# Nanobody variants against a Flavobacterium RelE/ParE family toxin

The target is a type II toxin-antitoxin system RelE/ParE family toxin from Flavobacterium.

Target sequence: MAKRVIWTAKAKASRKSILTFLDKQYAKKLSAEINSIIDCFSKFELIGKESDYKTIRVFVFKNYSVYYKVQQDEIVIIGILDNRRNPNETNKNIDL

Starting nanobody, numbered sequentially along the chain: EVQLVESGGGLVQAGGSLRLSCVASGITELSVAMAWYRQPPGNERDWVATIVGDYIFYADSVKGRFTVSRDNAKNTLYLQMNSLEPEDTATYYCWDYRNKIWGQGTLVTVSS

The two are predicted to dock like this:
């Protein structure tokens, strides 16, 4: 049974920041990829790894990390990081 | 134009093995999320397995017998099928979650 997907304000902002930085064609392709991955989060539990922060999981693809929580009826996307731009900003860019 | 082409199907006796391939063209790399489905004769298309990056999920009916892998250098997704049963007889399709396309299918027939 697929869970609902919820995006926090910080997650929406981080996604927008990443996509706006890229050229239009690549941004469209990356946006479709993110959507397809998130769709799988709603259907398959335990994608990604447990992080050091309780209840938060991380999935890494290409140069990006997607941080999310798995709750009873919901998958909550709390942030997306571009690992090339600032690898030490994890806490600043996710909604703990 | 993105296309998926499955191959490797055929006739095999129960207990046997086959490896299916799904070659993607029109893209520089496989999508992060892909799947295998199958359609038994006269039935609806059933989910077999999904791969998302390095994470793989299987239907209960195939778990322990089927293995998904990918070779990004060849833009190819594989399905290794072991300990085949007559109930595995179906046309097998690959699915690309990003591009929302199916392959043409490859027929697997398992005889007793």
């Amino acid at each position: 049974m697929a869970k609902r997907v919820i995006w926090t304000a910080k997650a929406k902002a981080s996604r927008k920041s990443i996509l706006t930085f890229l050229d239009k064609q690549y941004a469209k392709k990356l946006s479709a990829e993110i959507n397809s991955i998130i769709d799988c989060f709603s259907k398959f539990e335990l994608i990604g790894k447990e992080s050091d922060y309780k209840t938060i999981r991380v999935f890494v693809f290409k140069n990006y990390s997607v941080y999310y929580k798995v709750q009873q009826d919901e998958i909550v996307i709390i942030g997306i990081l571009d690992n090339r731009r600032n690898p030490n900003e994890t806490n600043k860019n996710i909604d703990l | 134009e993105v296309q998926l082409v499955e191959s490797g199907g055929g006739l095999v006796q129960a207990g046997g093995s086959l490896r299916l391939s799904c070659v993607a063209s029109g893209i520089t790399e496989l999508s992060v999320a892909m799947a295998w489905y199958r359609q038994p004769p006269g039935n609806e298309r059933d989910w077999v397995a999904t791969i998302v990056g390095d994470y793989i999920f299987y239907a209960d009916s195939v778990k322990g017998r089927f293995t998904v892998s990918r070779d990004n250098a060849k833009n190819t997704l594989y399905l290794q099928m072991n300990s085949l049963e007559p109930e595995d007889t179906a046309t097998y399709y690959c699915w690309d979650y990003r591009n929302k396309i199916w392959g043409q299918g490859t027929l697997v027939t398992v005889s007793s």

All structures and effects here are computed, not measured, with each outcome judged at the predicted interface.

## 1. Y55F

With Y55F in CDR2, predicted binding is much weaker than for the starting design, the first reference. Binder Tyr55 lies against target Ile47, Gly48 and Phe59 and hydrogen bonds to the Gly48 backbone. Phenylalanine keeps the ring but lacks the hydroxyl, and the variant cannot be placed reliably on the target. That hydrogen bond may be an important anchor.

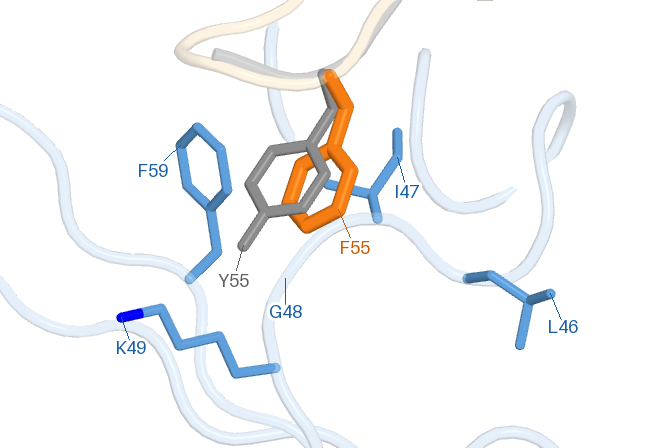
Y55F laid onto the reference pose near target Ile47, Gly48 and Phe59, with the old side chain gray, the new one orange and target residues blue. The close-ups each come from a single predicted structure, whose polar contacts are dashed; the text goes by what most predictions agree on, which may be fewer bonds.

## 2. S31T

S31T, in CDR1, is predicted to impair binding severely. Binder Ser31 only grazes target Glu33, and adding a methyl group leaves the model without a dependable binding mode. So slight a contact does not explain so large an effect.

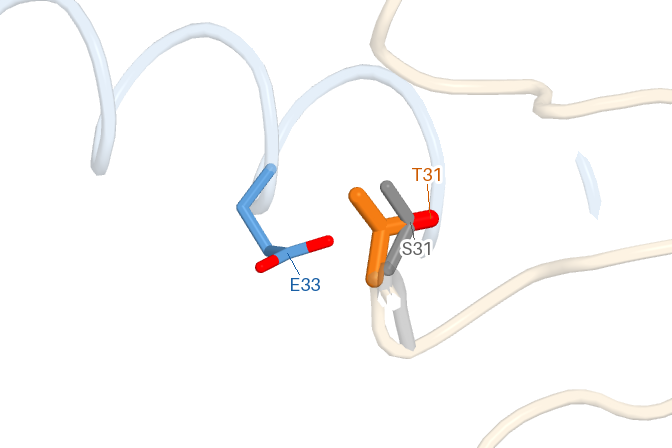
S31T laid onto the reference pose beside target Glu33.

## 3. R98Y

The CDR3 variant R98Y is predicted to bind far worse. Binder Arg98 rests on Ala32 and Glu33 of a target helix, forming a salt bridge with Glu33 while sitting near the like-charged Lys29. With tyrosine, the complex is too uncertain to interpret. A rigid ring may not fit where a flexible chain does.

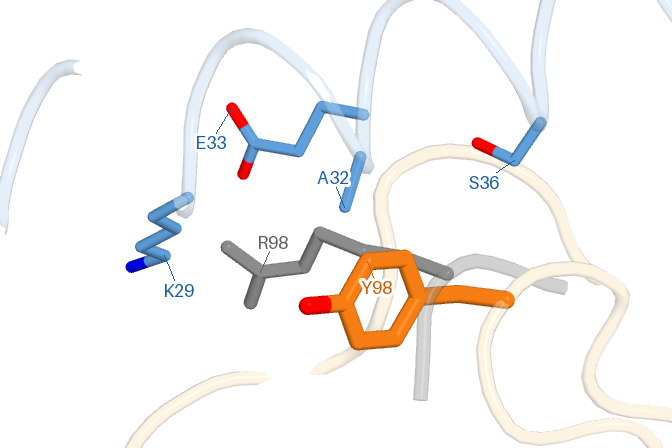
R98Y with target Lys29, Ala32, Glu33 and Ser36.

## 4. V32F

V32F, in CDR1, is predicted to destabilize the complex greatly. Binder Val32 nestles among target Glu33, Ile37, Phe59 and Phe61, and its backbone hydrogen bonds to Glu33. No trustworthy pose emerges with phenylalanine, which suits the hydrophobic surroundings chemically but is probably too large.

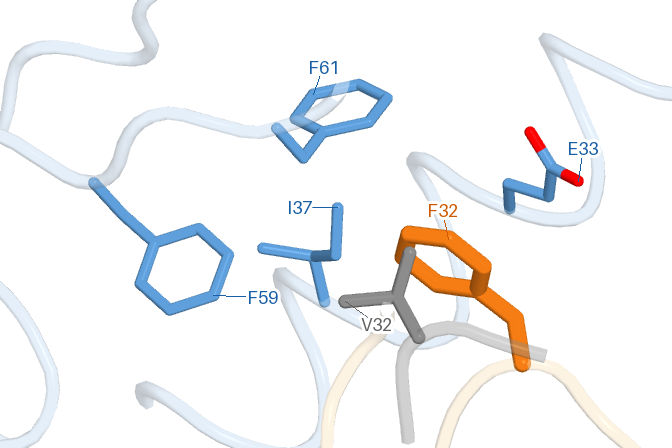
V32F among target Glu33, Ile37, Phe59 and Phe61.

## 5. R98A

For R98A, predicted binding is stronger, and this variant becomes the reference. Binder Ala98 keeps the contacts with target Ala32 and Glu33, while both the Glu33 salt bridge and the close approach to target Lys29 disappear. Relief from charge repulsion or crowding plausibly outweighs the lost ion pair.

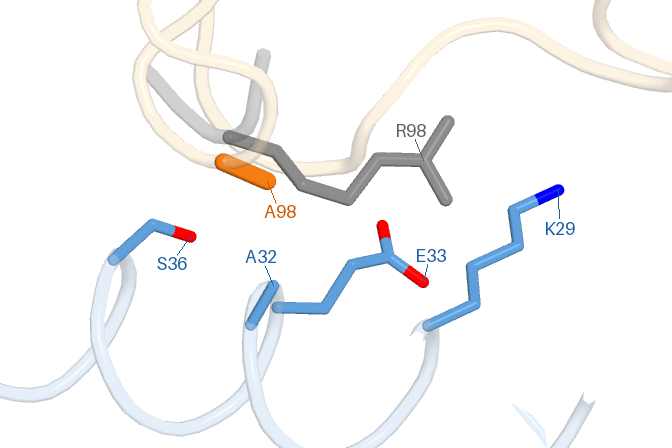
R98A with target Lys29, Ala32, Glu33 and Ser36.

## 6. A98V

A98V is predicted to bind much worse than the alanine reference. Binder Val98 still touches target Ala32 and Glu33, and binder Tyr97 gains a backbone hydrogen bond to target Ser36. However, binder Val32 loses both its backbone hydrogen bond and its packing with Glu33. The branched side chain seems to shift the nanobody along the helix at the expense of CDR1.

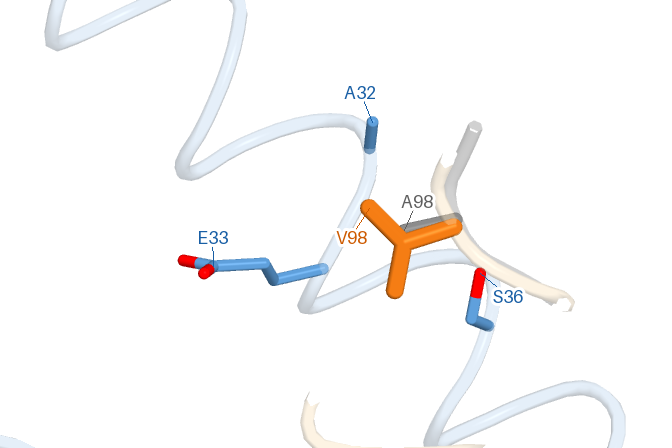
A98V beside target Ala32, Glu33 and Ser36.

## 7. F57L

The CDR2 edit F57L is predicted to impair binding heavily. Like binder Phe57, leucine contacts Phe44 and Ile47 in a target loop. The losses lie elsewhere: binder Tyr55 gives up its hydrogen bond to target Gly48, and binder Val32 leaves target Phe59. The ring at 57 may help hold the rest of the binding surface in register.

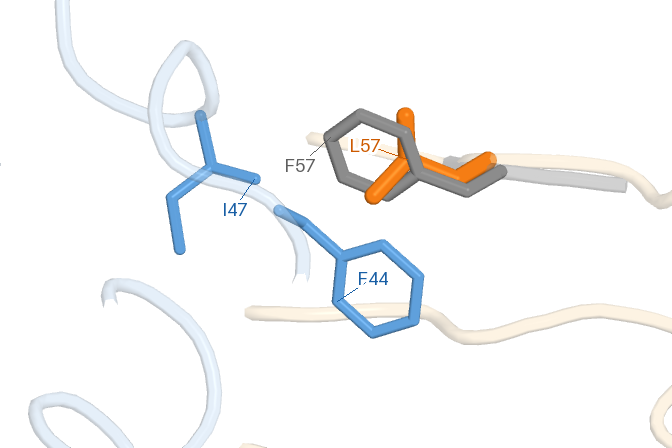
F57L against target Phe44 and Ile47.

## 8. F57D

Predicted binding is far weaker with F57D. Binder Asp57 keeps target Phe44 but loses Ile47. Binder Tyr55 picks up Phe44 while losing both its packing and its hydrogen bond with target Gly48, and binder Val32 no longer packs against target Glu33. A short, charged side chain looks poorly matched to this hydrophobic patch.

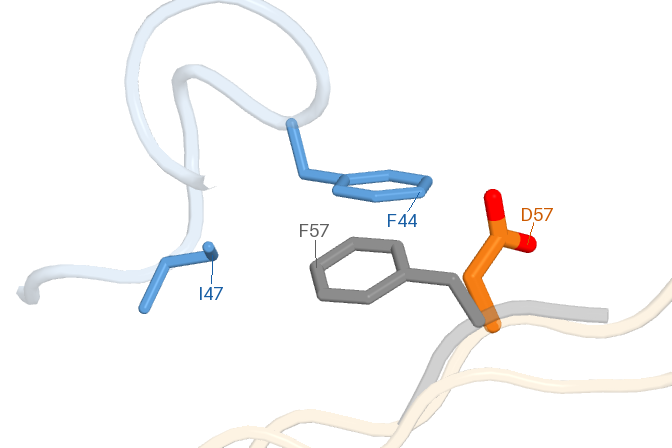
F57D near target Phe44 and Ile47.

## 9. Y55L

Y55L is predicted to destabilize the complex substantially. Binder Leu55 retains only target Ile47, with no Gly48 hydrogen bond and no packing on Gly48 or Phe59. Binder Val32 also parts from Phe59. A new salt bridge from binder Glu29 to target Lys29 and a contact from binder Tyr97 to target Ser36 do not compensate. Leucine apparently lacks the reach and polar tip this site needs.

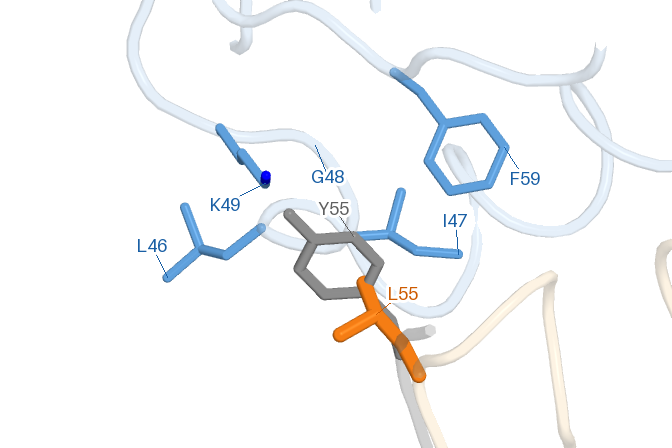
Y55L near target Ile47, Gly48 and Phe59.

## 10. Y55R

The Y55R variant is predicted to bind far worse. Binder Arg55 touches target Ile47 and hydrogen bonds to the backbone of Leu46 and Ile47, but tyrosine's contacts with Gly48 and Phe59 are gone, as is the contact between binder Val32 and Phe59. Bonding elsewhere on the loop seems no substitute for tyrosine's combination of ring and hydroxyl.

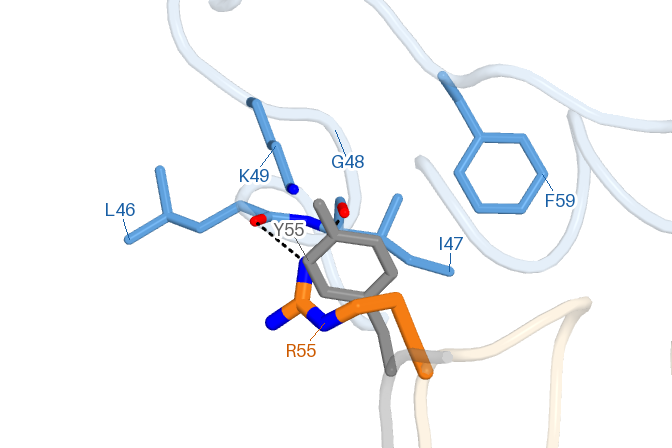
Y55R with target Leu46, Ile47, Gly48 and Phe59.

## 11. A98I

With A98I, predicted binding is much weaker. Alanine sits against target Ala32 and Glu33, whereas isoleucine yields no credible arrangement of the complex. Valine, isoleucine and tyrosine all fare worse than arginine here, which suggests that branched or rigid bulk near the binder backbone matters more than length.

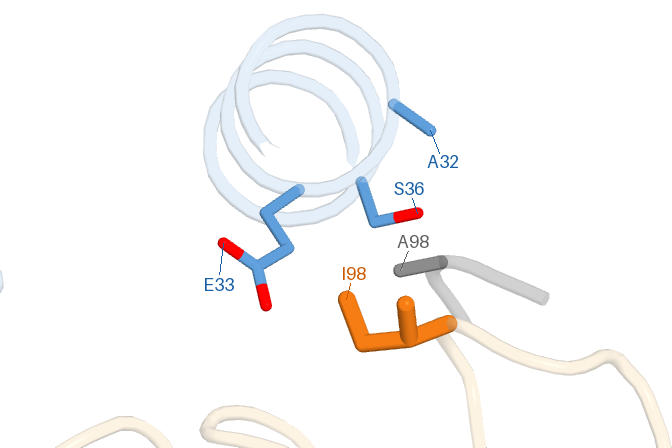
A98I beside target Ala32, Glu33 and Ser36.

## 12. F57N

F57N is predicted to impair binding greatly. Binder Asn57 touches target Phe44 but not Ile47. As with aspartate, binder Tyr55 gains Phe44 and loses both interactions with target Gly48, and here binder Val32 also loses target Phe59. Since asparagine is neutral, the missing ring is a likelier shared cause than charge.

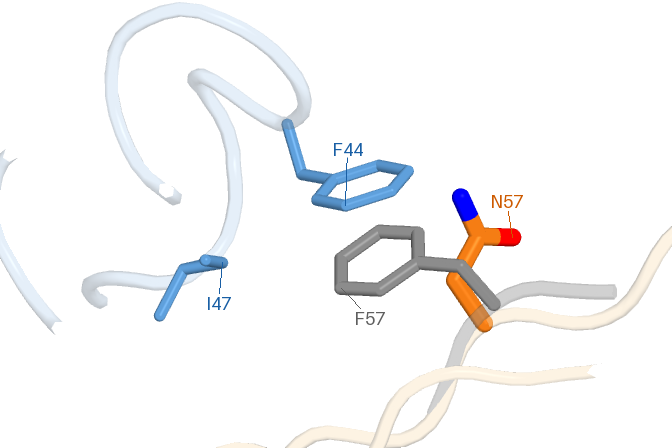
F57N near target Phe44 and Ile47.

## 13. S31H

S31H is predicted to destabilize the complex severely. In place of serine's glancing contact with target Glu33, histidine gives no well-defined binding mode. Space may be tight, or CDR1 may need serine to keep its shape, but the contacts cannot settle this.

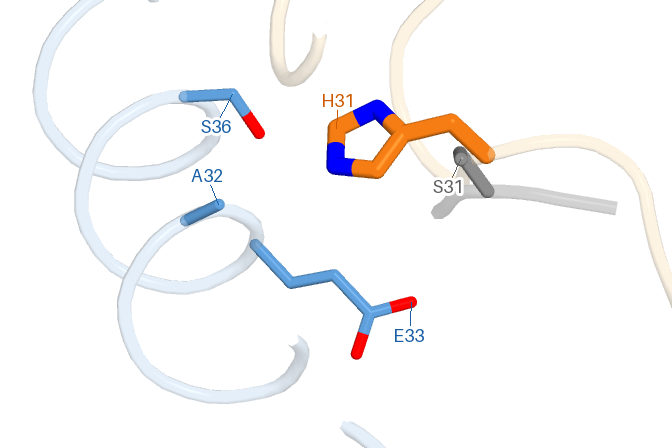
S31H near target Ala32, Glu33 and Ser36.

## 14. F57I

Predicted binding is weaker with F57I, though the drop is smaller than for the earlier edits at this position. Binder Ile57 keeps target Phe44 and Ile47, yet binder Tyr55 again loses its hold on target Gly48, and binder Val32 loses target Phe59. Binder Glu29 gains a salt bridge to target Lys29, and binder Tyr97 reaches target Ser36. These gains may soften the loss, but the contacts do not firmly explain why isoleucine fares better than leucine.

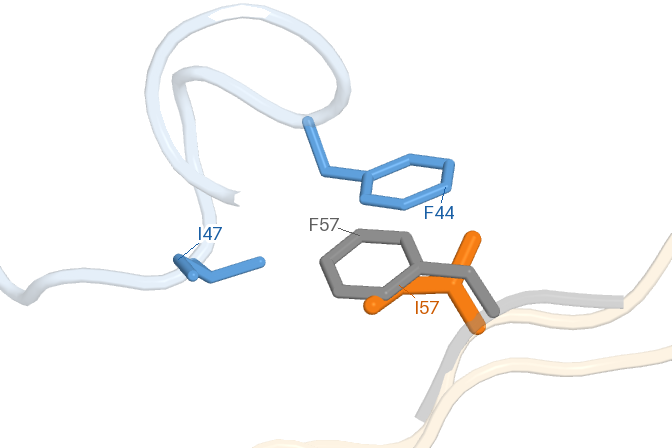
F57I against target Phe44 and Ile47.

## 15. Y97S

Y97S, in CDR3, is predicted to bind much worse. Binder Tyr97 lies against Cys40 on the target helix, while serine merely brushes Ser36. No other contact changes, so the loss of the large side chain covering Cys40 is the likely cause.

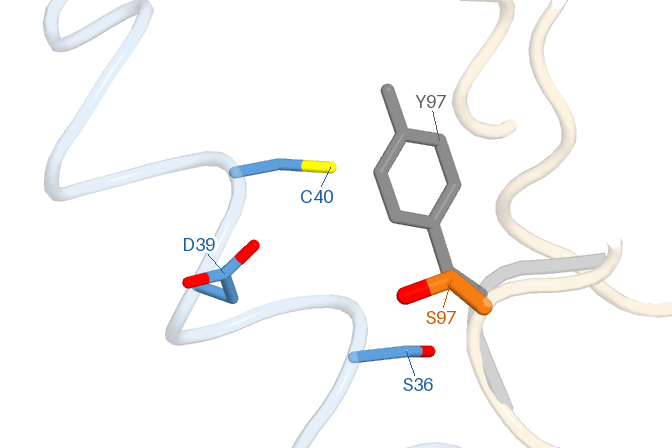
Y97S with target Ser36, Asp39 and Cys40.

## 16. V32N

For V32N, predicted binding is far weaker. In the reference, binder Val32 contacts target Glu33, Ile37 and Phe59 and hydrogen bonds to Glu33 through its backbone. Asparagine leaves the pose unresolved, perhaps because an amide is costly to bury there. Taken with V32F, this suggests that both size and hydrophobicity matter.

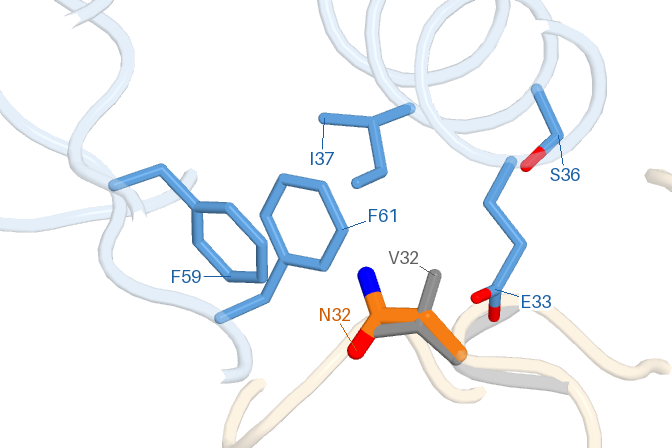
V32N laid onto the reference pose near target Glu33, Ile37, Phe59 and Phe61.

## 17. F57Y

F57Y is predicted to improve binding, and it joins R98A in the new reference. Binder Tyr57 preserves the ring contacts with target Phe44 and Ile47, adds packing against Glu45, and hydrogen bonds to the backbone of Glu45 and Ile47. Binder Tyr55 keeps its bond to target Gly48. The added hydroxyl appears to engage the loop's free backbone groups without disturbing the fit of the ring.

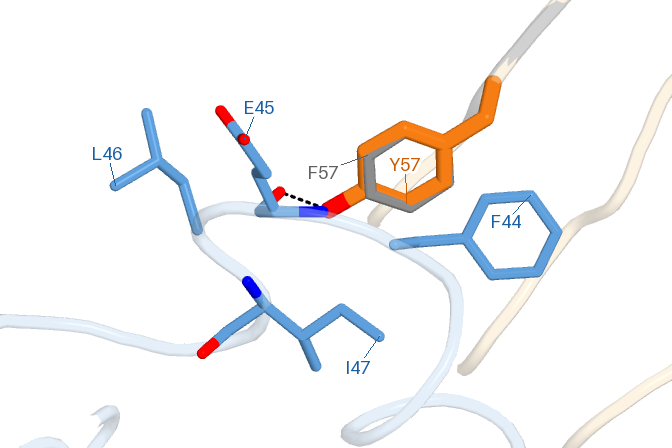
F57Y with target Phe44, Glu45, Leu46 and Ile47.

## 18. S31R

S31R is predicted to impair binding drastically, so the reference stands. Binder Ser31 makes only marginal contact with target Glu33. Arginine could in principle pair with that glutamate, but no reliable complex is obtained. All three replacements are larger than serine, which hints at a constraint on space or loop shape that the contacts do not reveal.

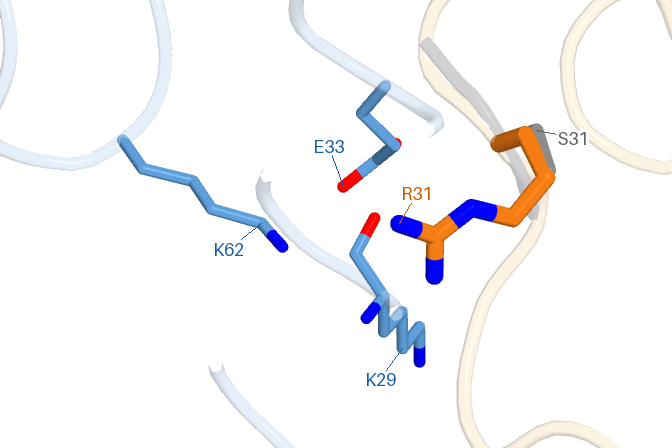
S31R laid onto the reference pose near target Lys29, Glu33 and Lys62.

## The resulting design

The best design carries F57Y and R98A. It is predicted to bind better than the starting nanobody, and its interface is modelled with confidence.

Final sequence: EVQLVESGGGLVQAGGSLRLSCVASGITELSVAMAWYRQPPGNERDWVATIVGDYIYYADSVKGRFTVSRDNAKNTLYLQMNSLEPEDTATYYCWDYANKIWGQGTLVTVSS

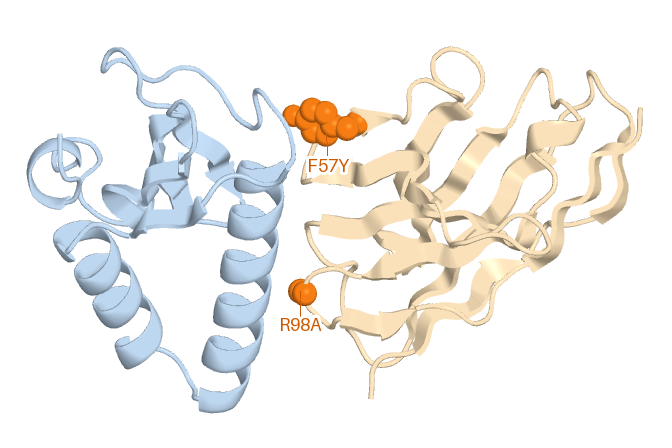
The whole final complex, with the target pale blue, the binder pale orange and the side chains that differ from the start as orange spheres.

## What this target wants from a binder

At the target loop from Phe44 to Gly48, the predictions favor aromatic rings that also hydrogen bond to the backbone. Binder Tyr55 bonds to Gly48 and reaches Phe59, while binder Tyr57 covers Phe44 and Ile47 and bonds to Glu45 and Ile47. Phenylalanine is a weaker option at 57 and a very poor one at 55. The aliphatic and small polar replacements at 57 all cost Tyr55 its hydrogen bond, so the two positions are best considered together.

Along the target helix, the predictions favor a close fit. Binder position 32 suits a compact hydrophobic valine against target Ile37 and Phe59, with its backbone bonded to Glu33. Position 97 suits a large side chain such as tyrosine over target Cys40. Position 98 does best with alanine, even at the price of a salt bridge, and position 31 with serine, despite its minimal contact.

Binder Trp47 and Thr50 on target Phe44, binder Val52 on target Cys40 and Phe59, and the salt bridge from binder Glu29 to target Lys62 complete the modelled interface, but none of these residues is tested by an edit.

The predictions argue against enlarging binder position 31, placing a bulky ring or an amide at 32, removing the ring at 55, 57 or 97, and putting a branched or aromatic side chain at 98.